Substitutions in a nanobody against a four helix bundle protein

The target was a four helix bundle protein from the Bacteroidota/Chlorobiota group, possibly one domain of it: MVESFRELRVYKEAFQAARTIFRCTESWPKEERYALTDQIRRSSRSVFANVAEAWRKRRYPKHFISKLSDADAEAAETRAWLDAALDHSYIDQQTYDDLDATYDQISGSLVKMMTNTDQWCGPADQVREDQPVYDTDTNPSQTPAPPDARTQP

The starting binder was a nanobody of 124 residues: EVQLVESGGGLVRAGGSLRLSCAASLRSGSYSPYGMGWFRQDPGKEREFVAAIFIKYSATSYPDSVKGRFTISKDNARNAVYLQMNNLKPEDTAVYYCAVEVVSKYTVEFKFYWGQGTQVTVSS

Modelled complex:
Amino acid sequence: MVESFRELRVYKEAFQAARTIFRCTESWPKEERYALTDQIRRSSRSVFANVAEAWRKRRYPKHFISKLSDADAEAAETRAWLDAALDHSYIDQQTYDDLDATYDQISGSLVKMMTNTDQWCGPADQVREDQPVYDTDTNPSQTPAPPDARTQP
Amino acid sequence: EVQLVESGGGLVRAGGSLRLSCAASLRSGSYSPYGMGWFRQDPGKEREFVAAIFIKYSATSYPDSVKGRFTISKDNARNAVYLQMNNLKPEDTAVYYCAVEVVSKYTVEFKFYWGQGTQVTVSS
């Protein structure tokens, strides 16, 4: 049963990616502290923060989708800042490829959640948080057993 | 829990090279490696960051003092990292500590473990 947003695979992946960006940016020029460094740290952190908000709003499918859409936008913004970091030679090509692919995968997971709201929200889910939602093989982000929508959780 | 074994330290003349090795042994199935790296310390000073590699992302990080001279690499099959140190200078003399950062498979908890250290001495 998924009892916290912290158990969501997409949350864990976004958190780890943001931590990696935090560590990579520590060596960037100090002139970027209030510019590119600040922007990429903010956007990467906003991805998992918006996932946490979406989780608490899953009783209301439109609000759930809205916050996941915000998370997806922040993932895209993070990818744009990675483009800039590569262009400025702050990261090498391999670091760029790995992080860019990570945010692409995060975005894919968010889209799957937004298109499968019955798995997460459901018509009466507001009072039956642990009731079954649609079982979908295409939602691997719930590794510890959250994808089994027909069980508590 | 996690045990680290460093090797490869020693005495070398300025301009020489050394290759440090560190192998991590994880006993708990609840954690996986997130990052590994090297720190160094002179007596009476705080440990200084030297190099890190993020296991999943292959990203590396170095301070300016070693960038271009030191290269960290990984061997995922052995949970090991290597530090190739080229063009060594007397100021690189220190005890070098391997470190591993592990992450919980179930939460966002991270834990950090240190090796016992290996001496690197660079003579003029």
């Amino acid at each position: 049963m998924v009892e916290s947003f912290r158990e969501l695979r997409v949350y864990k992946e976004a958190f780890q990616a943001a931590r990696t960006i935090f560590r990579c940016t520590e060596s960037w020029p100090k002139e970027e502290r209030y510019a590119l460094t600040d922007q990429i740290r903010r956007s990467s952190r906003s991805v998992f923060a918006n996932v946490a908000e979406a989780w608490r709003k899953r009783r209301y499918p439109k609000h759930f989708i809205s916050k996941l859409s915000d998370a997806d936008a922040e993932a895209a913004e993070t990818r744009a800042w990675l483009d800039a970091a590569l262009d400025h030679s702050y990261i090498d090509q391999q670091t760029y490829d790995d992080l860019d692919a990570t945010y692409d995968q995060i975005s894919g997971s968010l889209v799957k959640m937004m298109t499968n709201t019955d798995q997460w929200c459901g018509p009466a889910d507001q009072v039956r948080e642990d009731q079954p939602v649609y079982d979908t093989d295409t939602n691997p982000s719930q590794t510890p057993a959250p994808p089994d929508a027909r069980t508590q959780p | 829990e996690v045990q680290l074994v460093e090797s490869g330290g020693g005495l070398v003349r300025a301009g020489g090279s050394l290759r440090l090795s560190c192998a991590a042994s994880l006993r708990s199935g609840s954690y996986s490696p997130y990052g590994m790296g090297w720190f160094r310390q002179d007596p009476g000073k705080e440990r200084e960051f030297v190099a890190a590699i993020f296991i999943k992302y292959s990203a590396t990080s170095y301070p300016d003092s070693v960038k271009g001279r030191f290269t960290i690499s990984k061997d995922n099959a052995r949970n090991a990292v290597y530090l190739q140190m080229n063009n060594l200078k007397p100021e690189d003399t220190a005890v070098y500590y391997c470190a591993v950062e592990v992450v919980s498979k179930y939460t966002v908890e991270f834990k950090f473990y240190w090796g016992q250290g290996t001496q690197v001495t660079v003579s003029s």

The site lay on helices, spanning target residues R6 to S27 and Q94 to T102, with each chain numbered sequentially rather than by an antibody scheme. In the nanobody's CDR1, Y34 rested against target R19 and hydrogen bonded to T20. In CDR2, F54 covered T20 and R23, Y57 lay among Q16, T20, L99 and T102, and S58 and A59 met Q94 and T95. In CDR3, E101 formed salt bridges with R19 and R23, the K105 backbone hydrogen bonded to K12, and V108 and F110 together covered Y11, K12, F15 and R19.

All structures and changes in binding described here were computed, and none was measured. Each candidate was built from and compared with the parent, the best design up to that point. Substitutions always refer to the nanobody.

The first candidate, Y to F at position 57 and Y to R at position 106, ranked higher than the starting design. F57 kept the tyrosine's contacts and added target A17, suggesting that this largely nonpolar patch had no need of the hydroxyl. Y106 had only grazed the target, whereas the positively charged R106 formed a salt bridge with its E7. The binder's Y34 also gained contact with Q16. Either substitution could have supplied the gain, and both were carried forward.

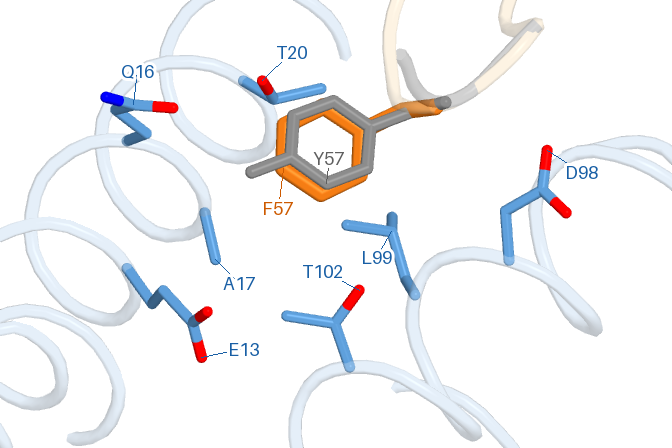
Y to F at position 57 near target Q16, A17, T20, L99 and T102, with the old side chain gray, the new one orange and target residues blue. The close-ups each come from a single predicted structure, whose polar contacts are dashed; the discussion ignores those that don't recur across predictions.

Y to N at position 34, S to K at 58 and R to D at 106 gave a candidate far inferior by the score. No reliable pose emerged, so only the parent's contacts could suggest why. Asparagine lacked the ring that had lain against target Q16 and R19, lysine replaced a small hydrogen bond partner of D98, and aspartate would have faced the like charge of E7.

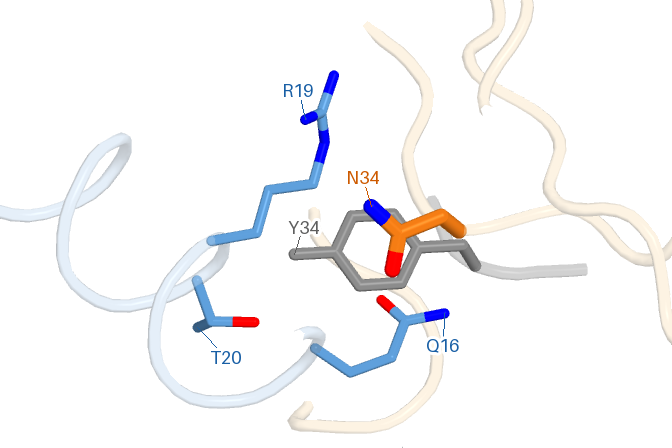
Y to N at position 34, with target Q16, R19 and T20.

With K to Q at position 56, F to Q at 57 and F to G at 110, the candidate ranked far lower. It could not be placed on the target with confidence. K56 had made little contact, so the likelier costs were the two lost rings, one beside target L99 and the other over F15 and R19.

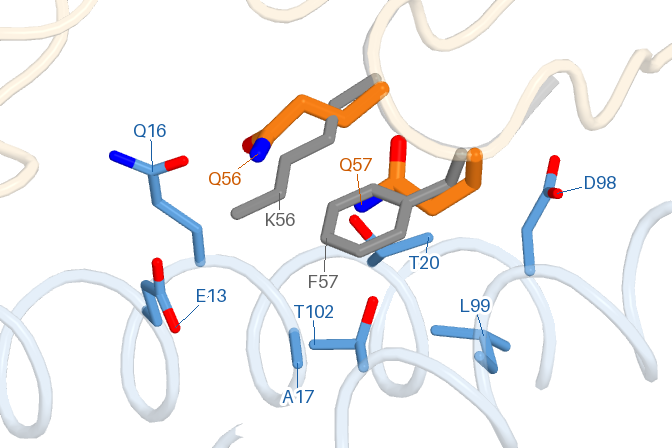
F to Q at position 57 and K to Q at 56, overlaid on the parent's pose near target E13, Q16, T20 and L99.

Combining Y to I at position 34, F to Y at 54 and S to A at 58 also lowered the rank greatly. The binding geometry was unresolved. Isoleucine could not reproduce the tyrosine's flat face or its side-chain hydrogen bonds at target T20, and alanine had no hydroxyl for D98. Position 54 kept a ring, and its share was unknown.

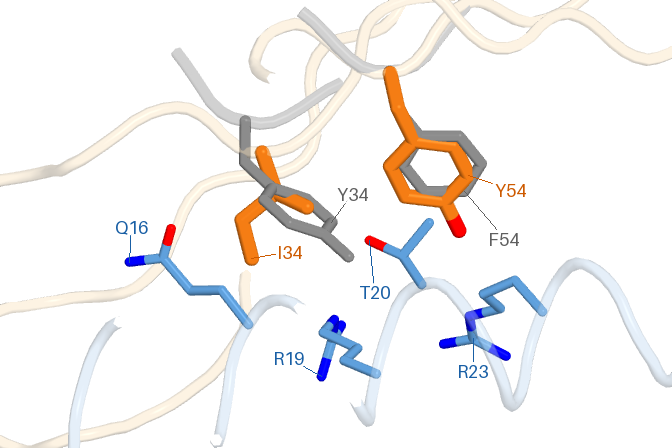
F to Y at position 54 and Y to I at 34, overlaid on the parent's pose near target Q16, R19, T20 and R23.

The next candidate carried Y to E at position 34, E to W at 101 and V to T at 103, and was far inferior by the score. Its placement was uncertain. In the parent, target R19 had both the Y34 ring to lie against and E101 to pair with, and the loss of both plausibly mattered. Threonine also made the contact with Q16 more polar.

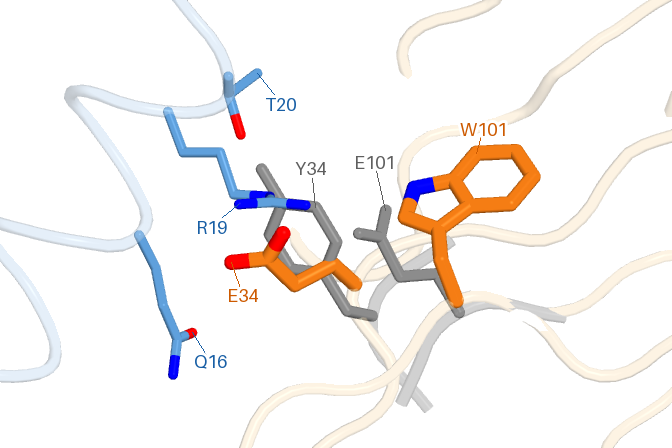
Y to E at position 34 and E to W at 101, overlaid on the parent's pose near target Q16, R19 and T20.

S to R at position 58, V to G at 108 and F to Q at 110 ranked far below the parent. No dependable complex was predicted. V108 and F110 had shared target F15, with V108 also reaching Y11 and K12, so the candidate probably left this aromatic patch poorly covered. Arginine could in principle have paired with D98, but was much bulkier than serine.

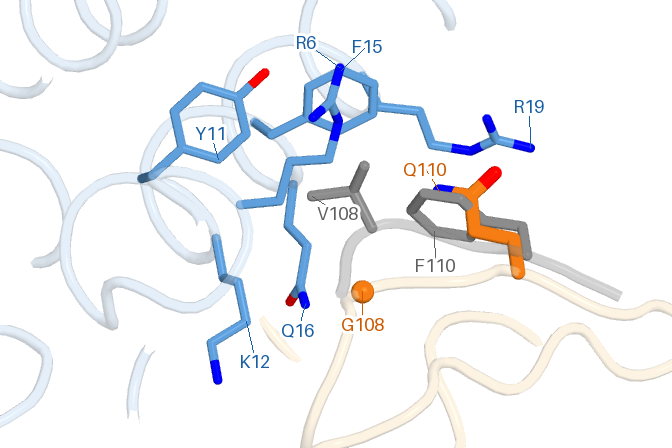
F to Q at position 110 and V to G at 108, overlaid on the parent's pose near target Y11, K12, F15 and R19.

The rank fell sharply with F to R at position 57 and E to Y at 101. The model settled on no clear pose. One substitution put a charge where a ring had met target A17 and L99, and the other removed the salt bridge to R19. Either might have been enough.

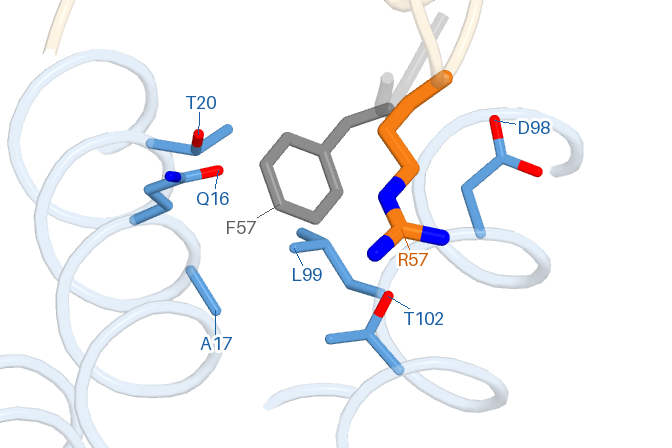
F to R at position 57, overlaid on the parent's pose near target Q16, A17, T20 and L99.

A to S at position 59 with F to M at 110 was far inferior by the score. Modest as these substitutions were, the pose became unreliable. Methionine was still nonpolar but lacked a flat ring to set against target F15 and R19, which suggested that shape mattered there. The new hydroxyl beside T95 could also have contributed.

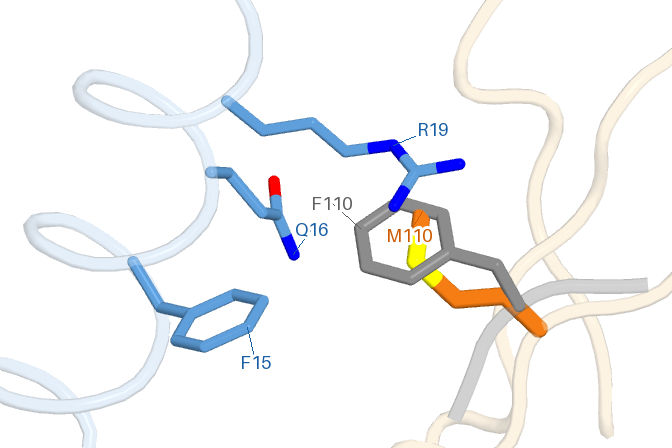
F to M at position 110, overlaid on the parent's pose near target F15, Q16 and R19.

A candidate with F to Y at position 54, S to T at 58 and A to L at 59 ranked lower than the parent. Y54 held target R23 but lost T20. T58 preserved the hydrogen bond to D98 and added contacts with Q94 and T95, while L59 reached beyond T95 to R23 and C24. The larger leucine may have crowded the neighbouring ring, but the contacts did not clearly explain the decline.

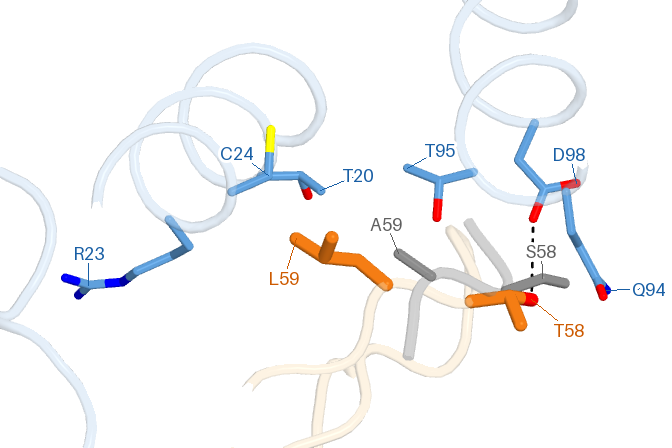
S to T at position 58 and A to L at 59, with target R23, C24, Q94, T95 and D98.

Y to G at position 34, A to Y at 59 and V to N at 103 proved far inferior by the score. There was no trustworthy pose to inspect. Glycine removed the whole side chain that had engaged target Q16, R19 and T20, and asparagine replaced a nonpolar contact with Q16. Tyrosine may have been too large for the space beside T95.

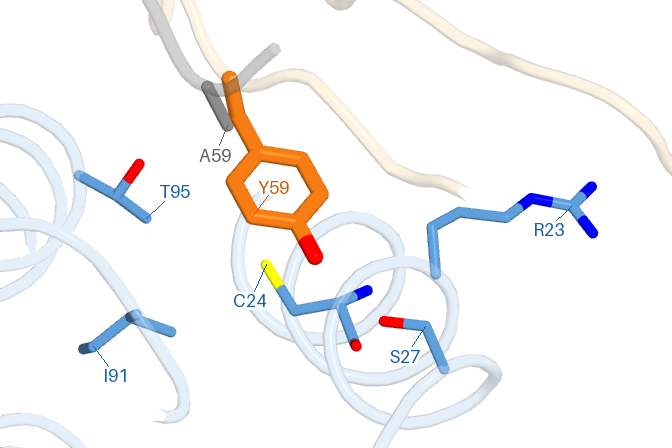
A to Y at position 59, with target R23, C24, S27, I91 and T95.

Pairing F to W at position 54 with F to Q at 57 put the candidate far down the ranking. Its orientation on the target was undetermined. Glutamine again replaced the ring that bridged target T20 and L99, so the bulkier tryptophan over T20 and R23 could not be judged separately.

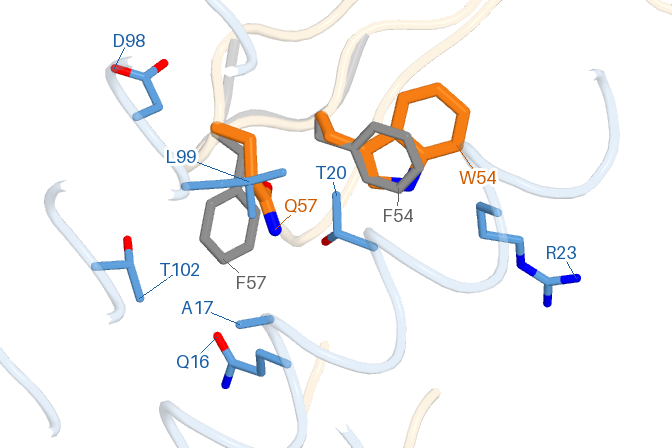
F to Q at position 57 and F to W at 54, overlaid on the parent's pose near target T20, R23 and L99.

K to F at position 56 and F to N at 57 ranked far lower as well. No convincing complex formed in the model. A ring at the peripheral position 56 apparently could not make up for a short polar side chain at 57, where phenylalanine had reached from target Q16 across to T102.

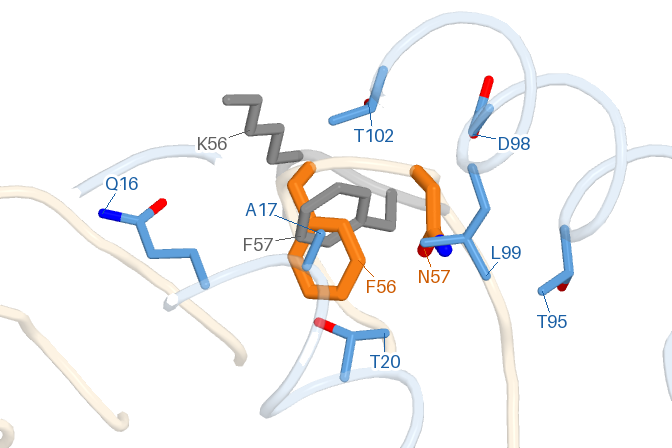
F to N at position 57 and K to F at 56, overlaid on the parent's pose near target Q16, T20, L99 and T102.

The candidate with P to I at position 33, Y to F at 34 and F to Y at 54 was superior by the score. F34 gave up the tyrosine's hydrogen bonds but lay against target Q16, R19 and T20, suggesting that the ring was the essential part. Y54 retained both T20 and R23 this time, so tyrosine could be accommodated there. Position 33 made no lasting contact before or after. Elsewhere, the binder's K56 gained a salt bridge with E13, and its E101 regained one with R23. No single substitution could be credited, and all three entered the parent.

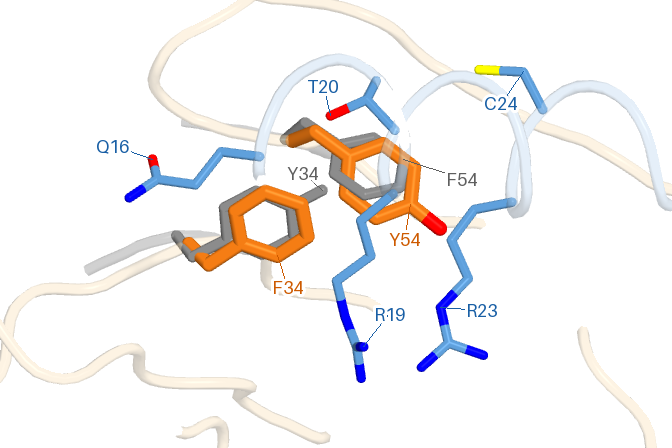
Y to F at position 34 and F to Y at 54, with target Q16, R19, T20 and R23.

F to L at position 57, T to V at 60 and R to Y at 106 ranked far below this new parent. The pose shifted, and L57 kept only target T20 and T102, losing Q16, A17 and L99. V60 lost the backbone hydrogen bond to T95, and Y106 merely brushed K12 instead of pairing with E7. The binder's K56 and S58 also lost their bonds to E13 and D98. Leucine seemed a poor stand-in for the ring, though the causes were not separable.

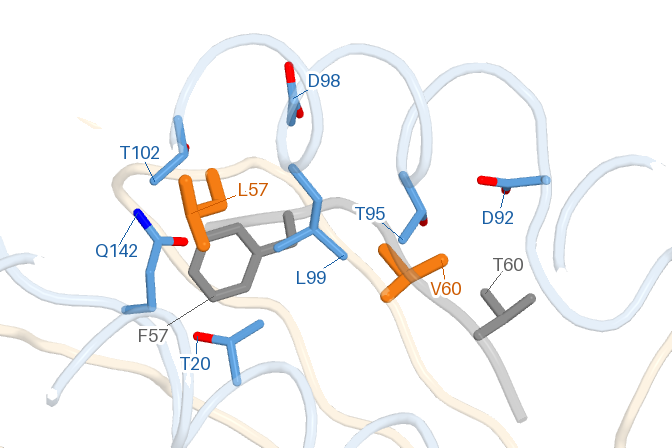
F to L at position 57 and T to V at 60, with target T20, T95, L99 and T102.

Y to Q at position 54 with E to Q at 101 was far inferior by the score. The prediction gave no firm pose. Target R23 stood to lose both its aromatic cover and its charged partner, and R19 its salt bridge. Glutamine nearly matched glutamate in shape, so any cost at 101 probably came from charge.

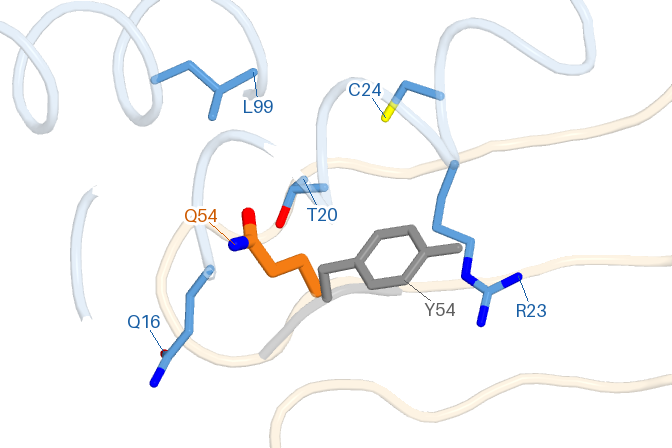
Y to Q at position 54, overlaid on the parent's pose near target T20 and R23.

A much lower rank followed S to D at position 58 and R to G at 106. The interface could not be modelled reliably. Aspartate would be expected to repel target D98, to which serine had hydrogen bonded, and glycine could not maintain the salt bridge to E7.

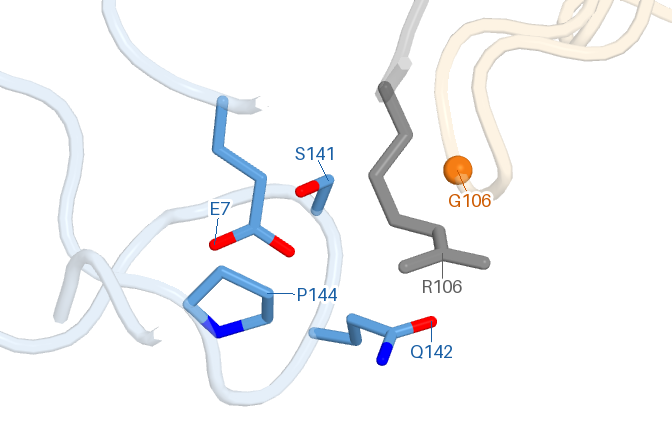
R to G at position 106, overlaid on the parent's pose near target E7, S141, Q142 and P144.

With F to Y at position 34 and V to I at 102, the candidate ranked higher than the parent. The pose shifted, and the restored tyrosine stayed against target Q16 and R19 while hydrogen bonding to the side chain and backbone of T20. Neither residue at binder position 102 made persistent contact, so any effect there was presumably indirect. The hydrogen bonds offered a plausible but unisolated reason for the gain, and both substitutions were kept.

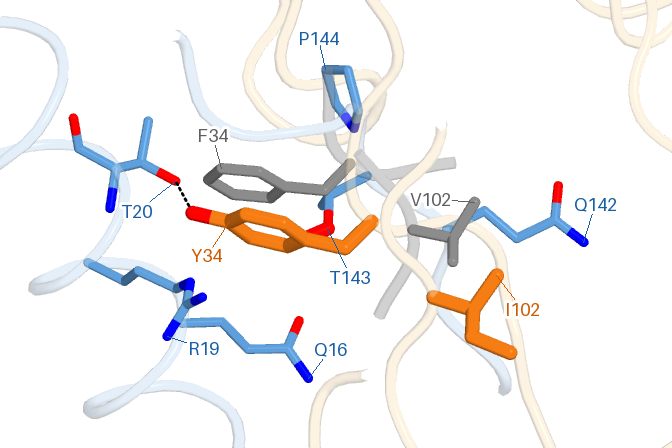
F to Y at position 34 and V to I at 102, with target Q16, R19 and T20.

S to A at position 58 and T to P at 107 left the candidate far inferior by the score. No well-defined pose remained. Alanine removed the hydrogen bond to target D98. T107 had scarcely met the target, but proline could have distorted the loop between the binder's R106 and V108.

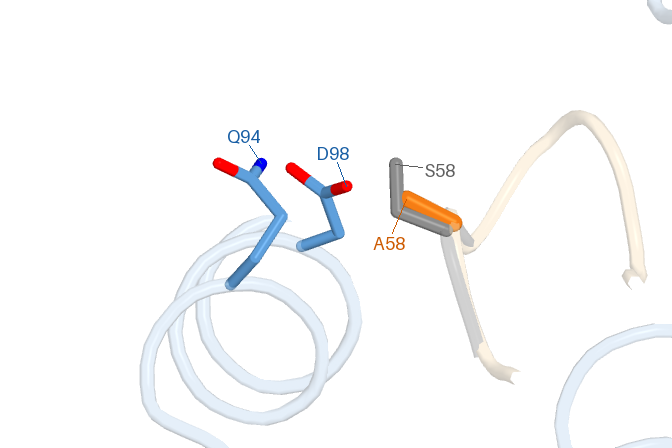
S to A at position 58, overlaid on the parent's pose near target Q94 and D98.

The best design overall was the candidate that restored Y34 and introduced I102. It ranked far higher than the start and had a confidently predicted interface. Its net substitutions were P to I at position 33, F to Y at 54, Y to F at 57, V to I at 102 and Y to R at 106.

Its sequence was: EVQLVESGGGLVRAGGSLRLSCAASLRSGSYSIYGMGWFRQDPGKEREFVAAIYIKFSATSYPDSVKGRFTISKDNARNAVYLQMNNLKPEDTAVYYCAVEIVSKRTVEFKFYWGQGTQVTVSS

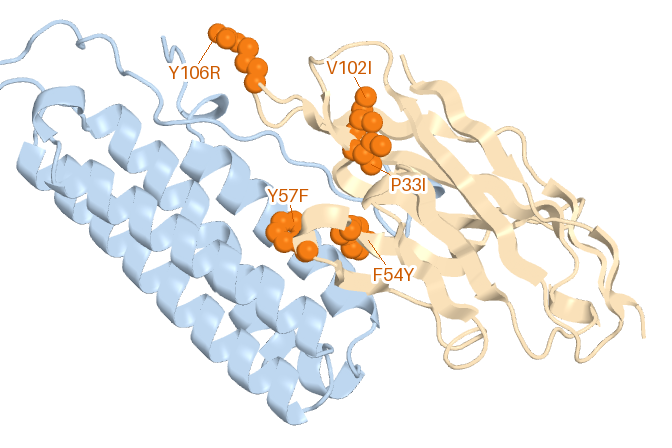
The whole final complex, with the target pale blue, the binder pale orange and side chains that differ from the start as orange spheres.

For this target, the predictions favored a core of aromatic binder side chains: tyrosine or phenylalanine at 34 against target Q16, R19 and T20, either ring at 54 over T20 and R23, phenylalanine at 57 between A17 and L99, and F110 with V108 over F15. Around that core they favored complementary charges, with binder E101 facing R19, R106 facing E7 and K56 facing E13. They also favored small residues at 58 and 59, with serine offering a hydroxyl to target D98 and alanine resting on T95.

The changes to avoid, by these predictions, were replacing those rings with nonaromatic side chains, removing the charge at 101 or 106, placing acids opposite target E7 or D98, and adding bulk at 58 or 59. Because every candidate carried several substitutions, these preferences were inferences from combinations, and whether any design really bound remained unknown.